A tryptophan on a strand of the target, a peptidase inhibitor family I36 protein from Sphaerisporangium, stood out at the site studied here: in the starting model, the nanobody binder met it with a cluster of its own tryptophans. All complexes were modelled, so both the structures and the binding outcomes were predictions rather than measurements.

Target sequence: MVLSAASLAVSTGVLGMGTAHAAYSECNSSPQRLCLWDGSNGTGAKYEYGGDWSGCVNVVSTWNDRISSAYNRMSIPVTLYQHANCSGGISYFRQGISGNVGGGIGNKVTSIWFGY

Starting nanobody: QVQLVESGGGLVQAGGSLRLSCAASGFTLDDTPVWWYRQAPGKEREWVAAIDFNDDKAWYADSVKGRFTISRDNAKNTVYLQMNSLKPEDTAVYYCNVMLVDESDVPDLYWGQGTQVTVSA

Folding the sequences together gives this model.
């Protein structure tokens, strides 16, 4: 198998492939947080919501319509929404669940509801 | 069967007030958060307010904060949206919404039929 880090890495690492382990494992739980990635299976760039969050939060513009996977390490569930202000299609992540964004809204998430 | 029925809409002059009700049946609101949404003609449905079941904590969209108040009466299995200082921009069909999650963690969204609110200048 493949590709390591870049030029010098070629490959391998690409190879790299303990990447799946590394990606979700990079989501720390202290403090509690929601981790989001722009690639599937916890790959690619990461964005985090750490600490206490509640209610409806619109995703910052640089991350709008980019979220492809998530790991919810908070003590509350979160719901990802297709449109701003918690509207449209949904993908639900109860506490402790990681995975790809479902509900047909991968790469379409615009807001997040933090809570039950 | 799960059902939500909104009522209390109508025609009101700017600056006026209305109180909307969302009556639930087929499930209890004791452990269910409730959302209000609205949809103006030609626009997408947008979230307006929400109330938690736990401690009645409430959230509001910026456009209505300070003017709208959400509350619940679990004995009547009903949630209310008190709308004060109404503006023409508040004209829309108002919907209440719940998300129920089954044993397999699959969420289903339930909507009422909506109630029309029209605010004249």
């Amino acid at each position: 198998m493949v590709l390591s880090a870049a030029s010098l890495a070629v490959s391998t690492g690409v190879l790299g492939m303990g990447t799946a382990h590394a990606a979700y494992s990079e989501c720390n739980s202290s403090p509690q947080r929601l981790c989001l990635w722009d690639g599937s299976n916890g790959t690619g760039a990461k964005y985090e919501y750490g600490g206490d969050w509640s209610g409806c939060v619109n995703v910052v513009s640089t991350w709008n319509d980019r979220i492809s996977s998530a790991y919810n390490r908070m003590s509350i569930p979160v719901t990802l929404y297709q449109h701003a202000n918690c509207s449209g299609g949904i993908s639900y992540f109860r506490q402790g669940i990681s995975g790809n964004v479902g509900g047909g809204i991968g790469n379409k998430v615009t807001s997040i509801w933090f809570g039950y | 069967q799960v059902q939500l029925v909104e009522s209390g809409g109508g025609l009101v002059q700017a600056g006026g007030s209305l109180r909307l009700s969302c009556a639930a049946s087929g499930f209890t609101l004791d452990d269910t958060p409730v959302w209000w949404y609205r949809q103006a003609p030609g626009k997408e449905r947008e979230w307006v307010a929400a109330i938690d079941f736990n401690d009645d904590k409430a959230w509001y969209a910026d456009s209505v904060k300070g003017r709208f108040t959400i509350s619940r009466d679990n004995a009547k299995n009903t949630v209310y949206l008190q709308m004060n200082s109404l503006k023409p921009e508040d004209t829309a069909v108002y919907y209440c919404n719940v998300m129920l999650v089954d044993e397999s963690d699959v969420p289903d969204l339930y909507w009422g039929q909506g109630t029309q609110v029209t605010v004249s200048a």

That target residue was W113, and binder W35, W47, A50 and W59 lay against it. Every mutation below was made in the binder, and each variant was compared with the parent sequence, the best design up to that point.

## Variant 1: P107A and L109Q

In CDR3, P107 rested on target I90 and Y92, and L109 on I90. With P107A and L109Q, computed binding went up, and both entered the parent sequence. A107 retained only Y92. Q109 stayed against I90 and added a hydrogen bond to the target backbone at G88, which a leucine side chain cannot make, while binder M99 also reached I90. The new bond was a plausible contributor, although neither mutation was tested alone.

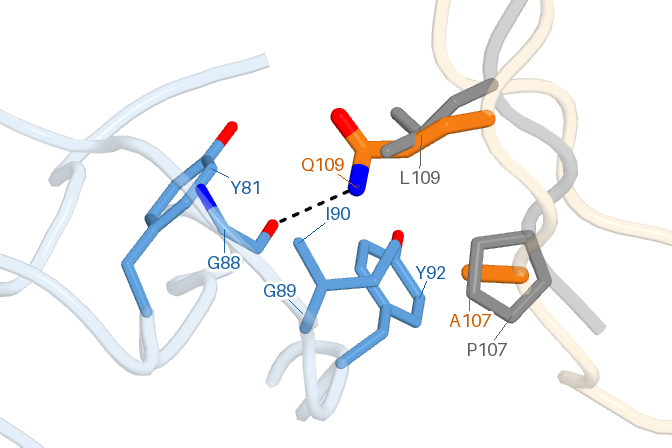
L109Q and P107A near target G88, I90 and Y92, with old side chains gray, new ones orange and target residues blue. Throughout, dashed lines are the polar contacts of just the one model drawn; the discussion ignores those that don't recur across predictions.

## Variant 2: A50G and D105R

A50G removed a CDR2 methyl group that touched target W113, and D105R replaced a CDR3 aspartate that formed a salt bridge with target R94. Computed binding went down sharply, so the parent sequence stayed. No reliable complex emerged. A positive charge facing R94 probably repelled it, though the lost methyl could also have mattered.

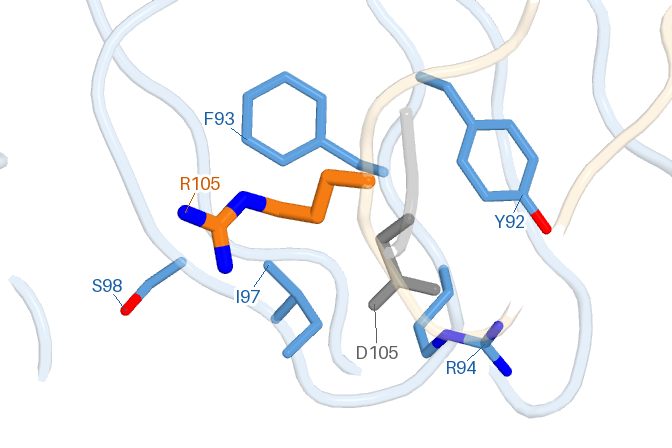
D105R overlaid on the parent pose, near target Y92, R94 and I97.

## Variant 3: P33F and D105G

P33 in CDR1 lay against target Y116, while D105 paired with target R94. Together, P33F and D105G were expected to hurt badly and were dropped. The binder could not be placed with confidence. Glycine offered no charge for R94, and phenylalanine may have been too bulky beside Y116.

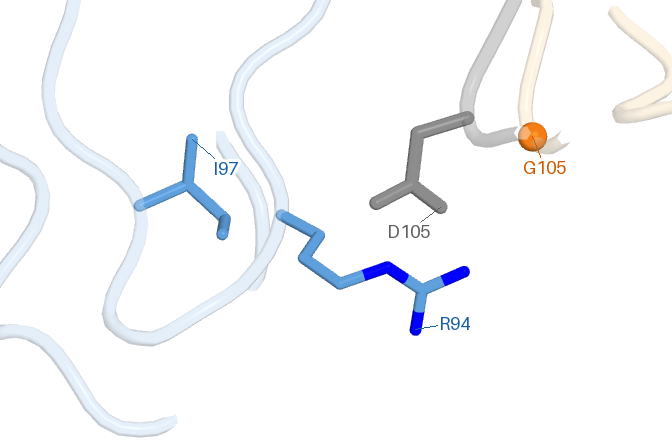
D105G superimposed on the parent pose, with target R94 and I97.

## Variant 4: M99F and D105K

M99F changed a CDR3 methionine spanning target T79, I90 and Y92, and D105K changed the partner of target R94. A large fall in computed binding ruled the pair out. The binding geometry was uncertain, but lysine presumably repelled R94, and a rigid ring may have fitted less well than flexible methionine.

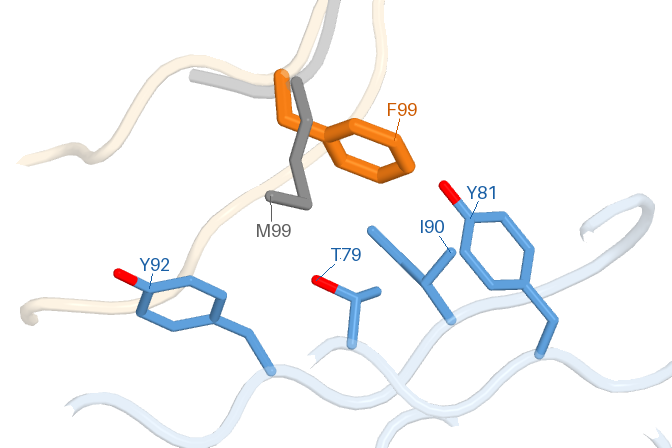
M99F laid onto the parent pose, among target T79, Y81, I90 and Y92.

## Variant 5: M99W and D105T

M99W and D105T altered the same contacts, with the target's T79, I90 and Y92 patch and with its R94. Computed binding went far down, and neither was kept. The model gave no dependable pose. Threonine is neutral, so charge repulsion could not explain this result; the missing salt bridge, the bulky indole or both might have.

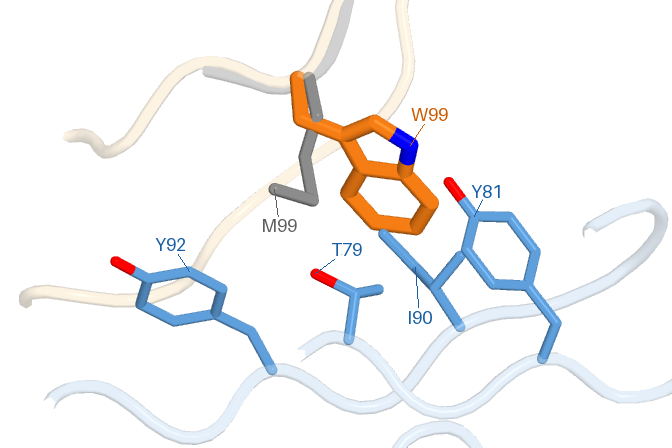
M99W overlaid on the parent pose, beside target T79, Y81, I90 and Y92.

## Variant 6: P33T

P33T replaced the CDR1 proline resting on target Y116. It was expected to help and joined the parent sequence. T33 traded that packing for a hydrogen bond to the Y116 backbone. As the only mutation it earned the credit, probably because its small hydroxyl-bearing side chain could satisfy a backbone group that proline could not.

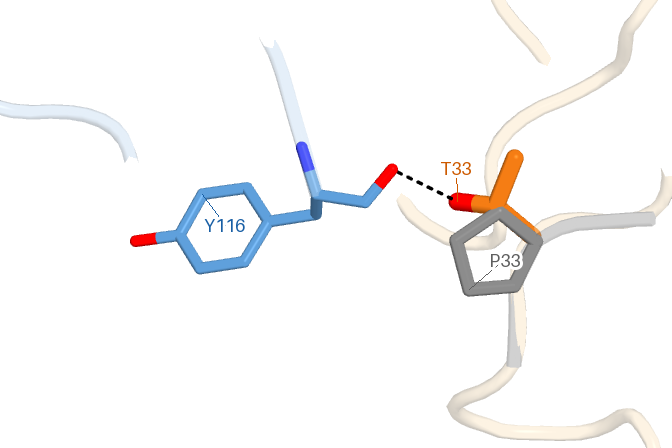
P33T next to target Y116.

## Variant 7: M99G and D105S

M99 covered target T79, I90 and Y92, and D105 bridged to target R94. After M99G and D105S, computed binding dropped steeply, leaving the parent sequence unchanged. No trustworthy arrangement was found. The likely cost was giving up a nonpolar side chain and a charge pair at once.

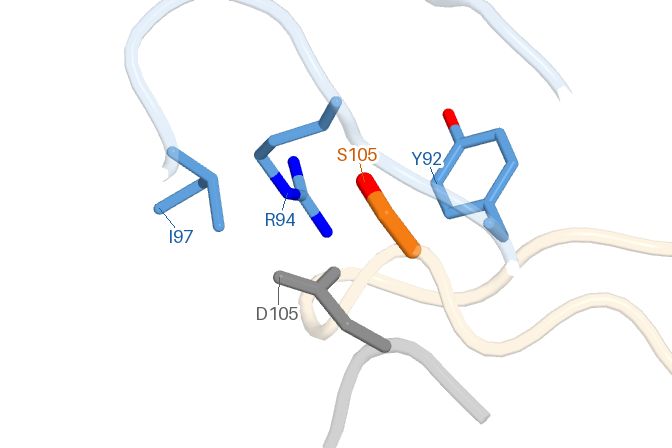
D105S placed on the parent pose, near target Y92, R94 and I97.

## Variant 8: V101I and Q109S

V101I enlarged a CDR3 residue touching target Y92, while Q109S shortened the glutamine that reached target G88 and I90. The combination was expected to hurt severely and was set aside. I101 still met Y92, but S109 lost the G88 hydrogen bond and only grazed I90. Binder T33 and W35 gained packing against target Y116, and binder W47 a backbone hydrogen bond with target N85, without making up the loss. Serine's short reach seemed the likelier cause.

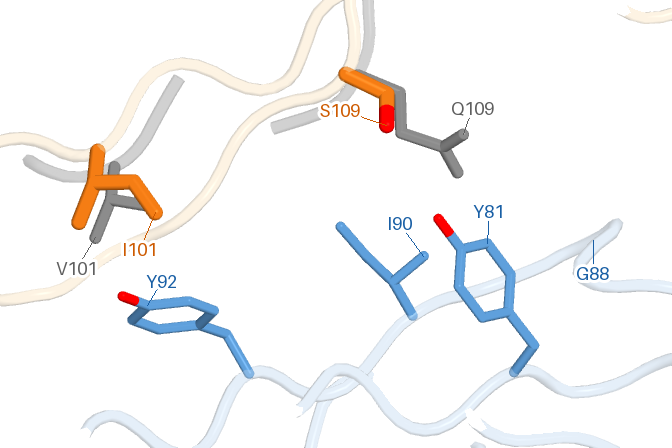
Q109S and V101I with target Y81, G88, I90 and Y92.

## Variant 9: F53W and D105N

F53 in CDR2 leaned on target Y116, and D105 on target R94. F53W with D105N sent computed binding far down, and both were discarded. The complex was too uncertain to show contacts. Asparagine resembles aspartate but lacks its charge, hinting that the charge mattered, although the larger ring at 53 was an alternative explanation.

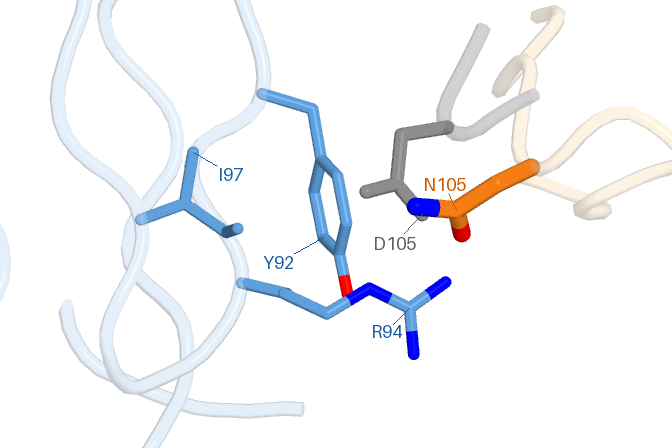
D105N superimposed on the parent pose, beside target Y92, R94 and I97.

## Variant 10: D31E and F53Y

D31E lengthened a CDR1 residue with no lasting target contact, and F53Y added a hydroxyl to the ring against target Y116. Computed binding stayed about level, so the parent sequence was retained. E31 remained unengaged, Y53 kept the Y116 contact, and binder D105 picked up target Y92. Both conservative changes appeared to be tolerated.

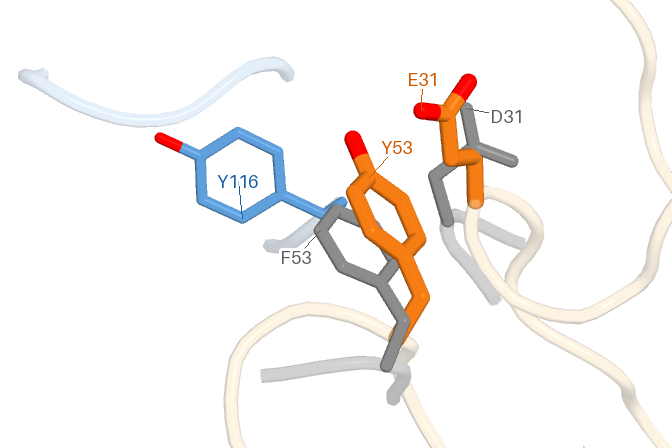
F53Y and D31E, shown with target Y116.

## Variant 11: D55G and D105G

D55G removed a CDR2 aspartate without a persistent target contact, and D105G removed the one paired with target R94. Computed binding went down heavily, and the variant was dropped. G105 had lost R94 and merely brushed target Y92. Binder F53 also came away from target Y116, and binder M99 from target T79. This pointed to the salt bridge, though glycine at 55 could have loosened CDR2 as well.

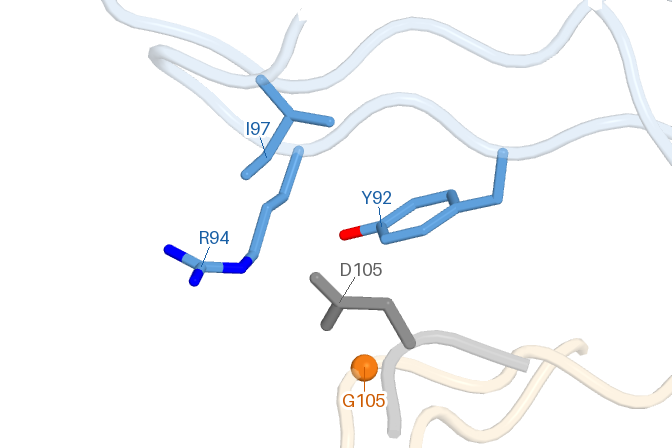
D105G near target Y92, R94 and I97.

## Variant 12: A50M and F53W

A50 and F53 touched target W113 and Y116, respectively. Enlarging both through A50M and F53W was expected to hurt greatly, and neither was carried forward. The model settled on no convincing pose. Crowding was a reasonable guess, particularly at 50, where binder tryptophans already surrounded W113.

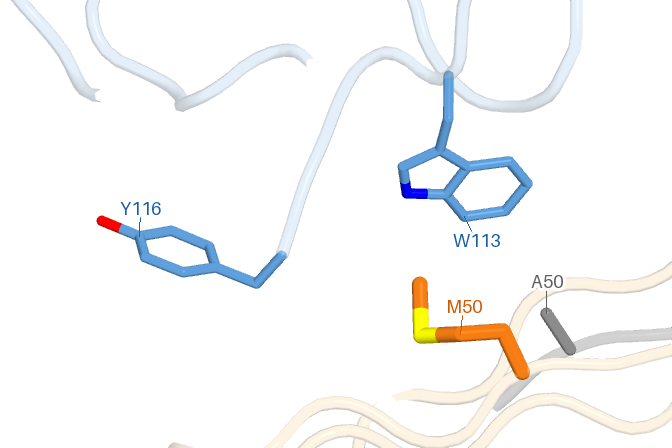
A50M beside target W113 and Y116.

## Variant 13: A50P and A107V

A50P and A107V replaced the alanines against target W113 and Y92. Computed binding went down, and the parent sequence stood. Both new residues kept those contacts, and binder T33 gained packing on target Y116. However, binder R45 lost its backbone hydrogen bond to target S87, while binder W47 and W59 left target W113 and S54, respectively. Either mutation might have nudged the binder out of position.

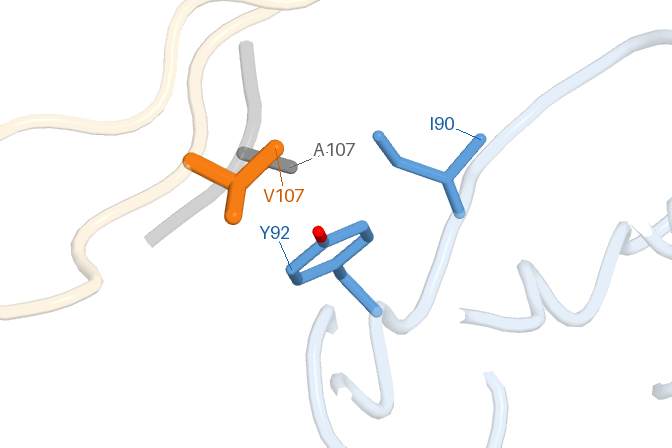
A107V with target I90 and Y92.

## Variant 14: A50L and M99L

A50 sat against target W113, and M99 across target T79, I90 and Y92. A50L and M99L brought a steep decline in computed binding and were not retained. No reliable contacts could be read. Both positions remained nonpolar, which suggested that leucine's size or branching was a poor fit at one or both.

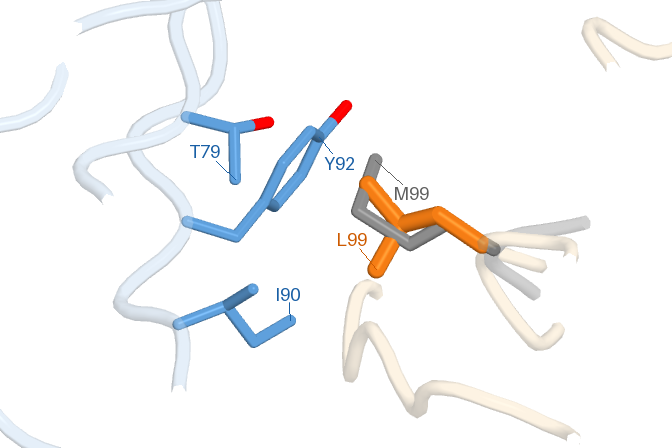
M99L among target T79, I90 and Y92.

## Variant 15: W35L

W35L exchanged the CDR1 tryptophan lying on target W113 for leucine. This mutation alone was expected to hurt badly, so W35 stayed. The binder no longer had a well-defined placement. Leucine probably could not replace the broad aromatic surface that the indole offered W113.

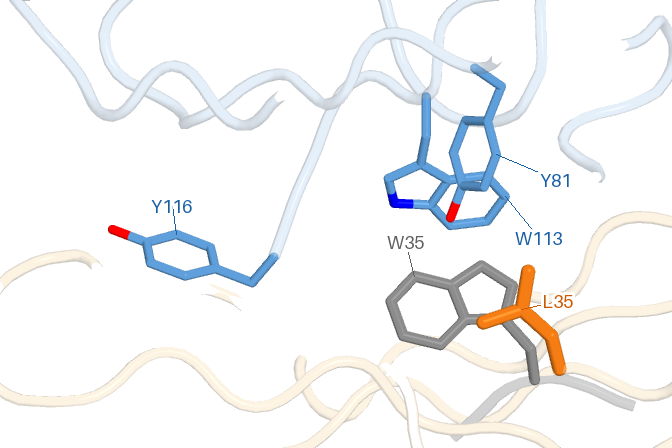
W35L near target Y81, W113 and Y116.

## Variant 16: Q109Y

Q109 hydrogen-bonded to the target backbone at G88 and lay along target I90. With Q109Y, computed binding went far down, and glutamine was kept. The predicted pose was unreliable. A stiff, bulky ring presumably could not present its polar group to the G88 loop as the flexible amide had.

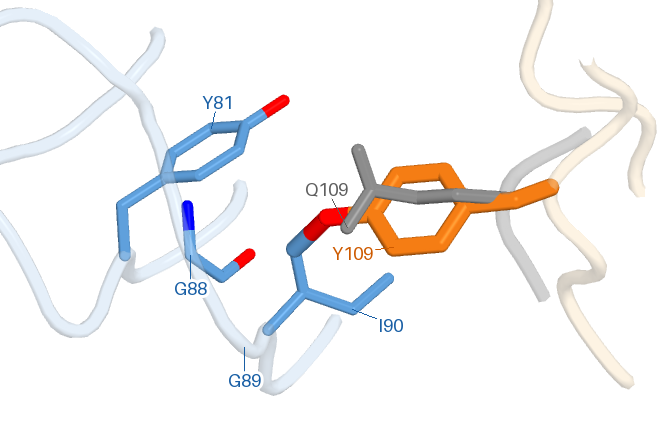
Q109Y beside target Y81, G88, G89 and I90.

## Variant 17: T33D and F53Y

T33D and F53Y both altered partners of target Y116, the first bonded to its backbone and the second packed against it. The pair was expected to hurt substantially and was rejected. No credible complex was obtained. F53Y had seemed tolerated in variant 10, so suspicion fell on aspartate, which adds a charge and cannot donate a hydrogen bond as threonine can.

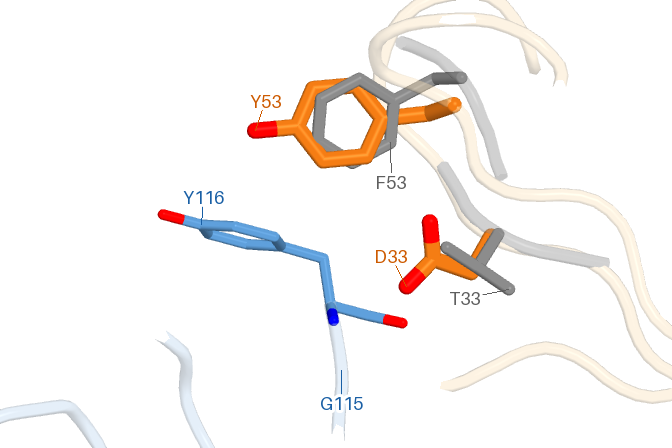
T33D and F53Y overlaid on the parent pose, with target G115 and Y116.

## Variant 18: T32Y and A58T

Neither T32 in CDR1 nor A58 in CDR2 touched the target consistently. With T32Y and A58T, computed binding went up, and both were adopted. The new residues made no steady contact either, but binder W47 gained a backbone-to-backbone hydrogen bond with target N85, and binder D105 packed against target Y92. An indirect effect on loop shape was possible, though the contacts did not explain how either mutation helped.

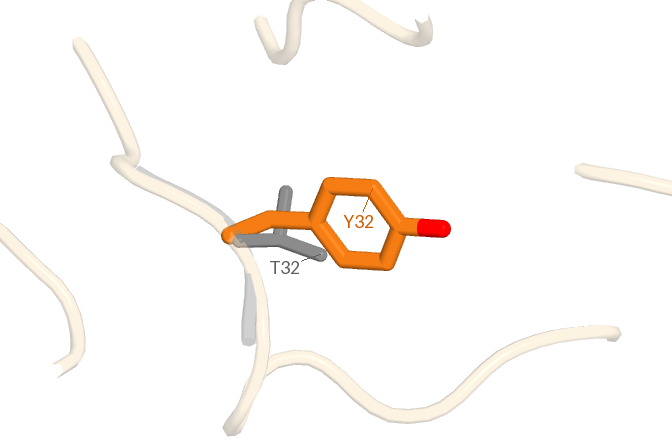
T32Y, with no target residue close enough to be drawn.

## The resulting design

Variant 18 was the best overall. It carried T32Y, P33T, A58T, P107A and L109Q, and its computed binding was far above that of the starting nanobody, with a confidently predicted interface.

Final sequence: QVQLVESGGGLVQAGGSLRLSCAASGFTLDDYTVWWYRQAPGKEREWVAAIDFNDDKTWYADSVKGRFTISRDNAKNTVYLQMNSLKPEDTAVYYCNVMLVDESDVADQYWGQGTQVTVSA

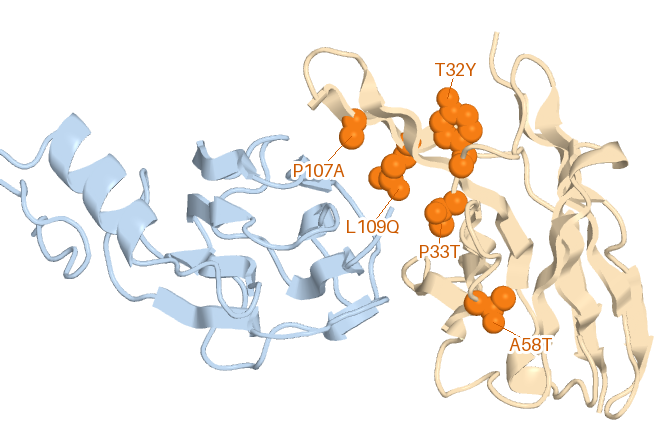
The whole final complex, with the target pale blue, the binder pale orange and side chains that differ from the start as orange spheres.

The predictions favored an aromatic cluster around target W113, made of binder W35, W47 and W59, with a small alanine at 50. Over the target's T79, I90 and Y92 they favored modest nonpolar side chains: binder M99, V101 and A107. Target Y116 appeared to accept either phenylalanine or tyrosine at binder position 53.

Around this packing, the preferred polar residues were a small hydrogen-bond donor, binder T33, for the Y116 backbone; a long amide, binder Q109, for the G88 backbone; and an acid, binder D105, for R94. Binder framework residues Y37, R45 and W47 hydrogen-bonded to the target loop from N85 to S87, and binder K57 and W59 to target S54, although none of these was mutated.

The predictions argued most directly against leucine at 35 and tyrosine at 109. Every variant that replaced binder D105, A50 or M99, or introduced F53W, T33D or Q109S, also lost computed binding, but each carried a second mutation, so the individual costs remained inferences.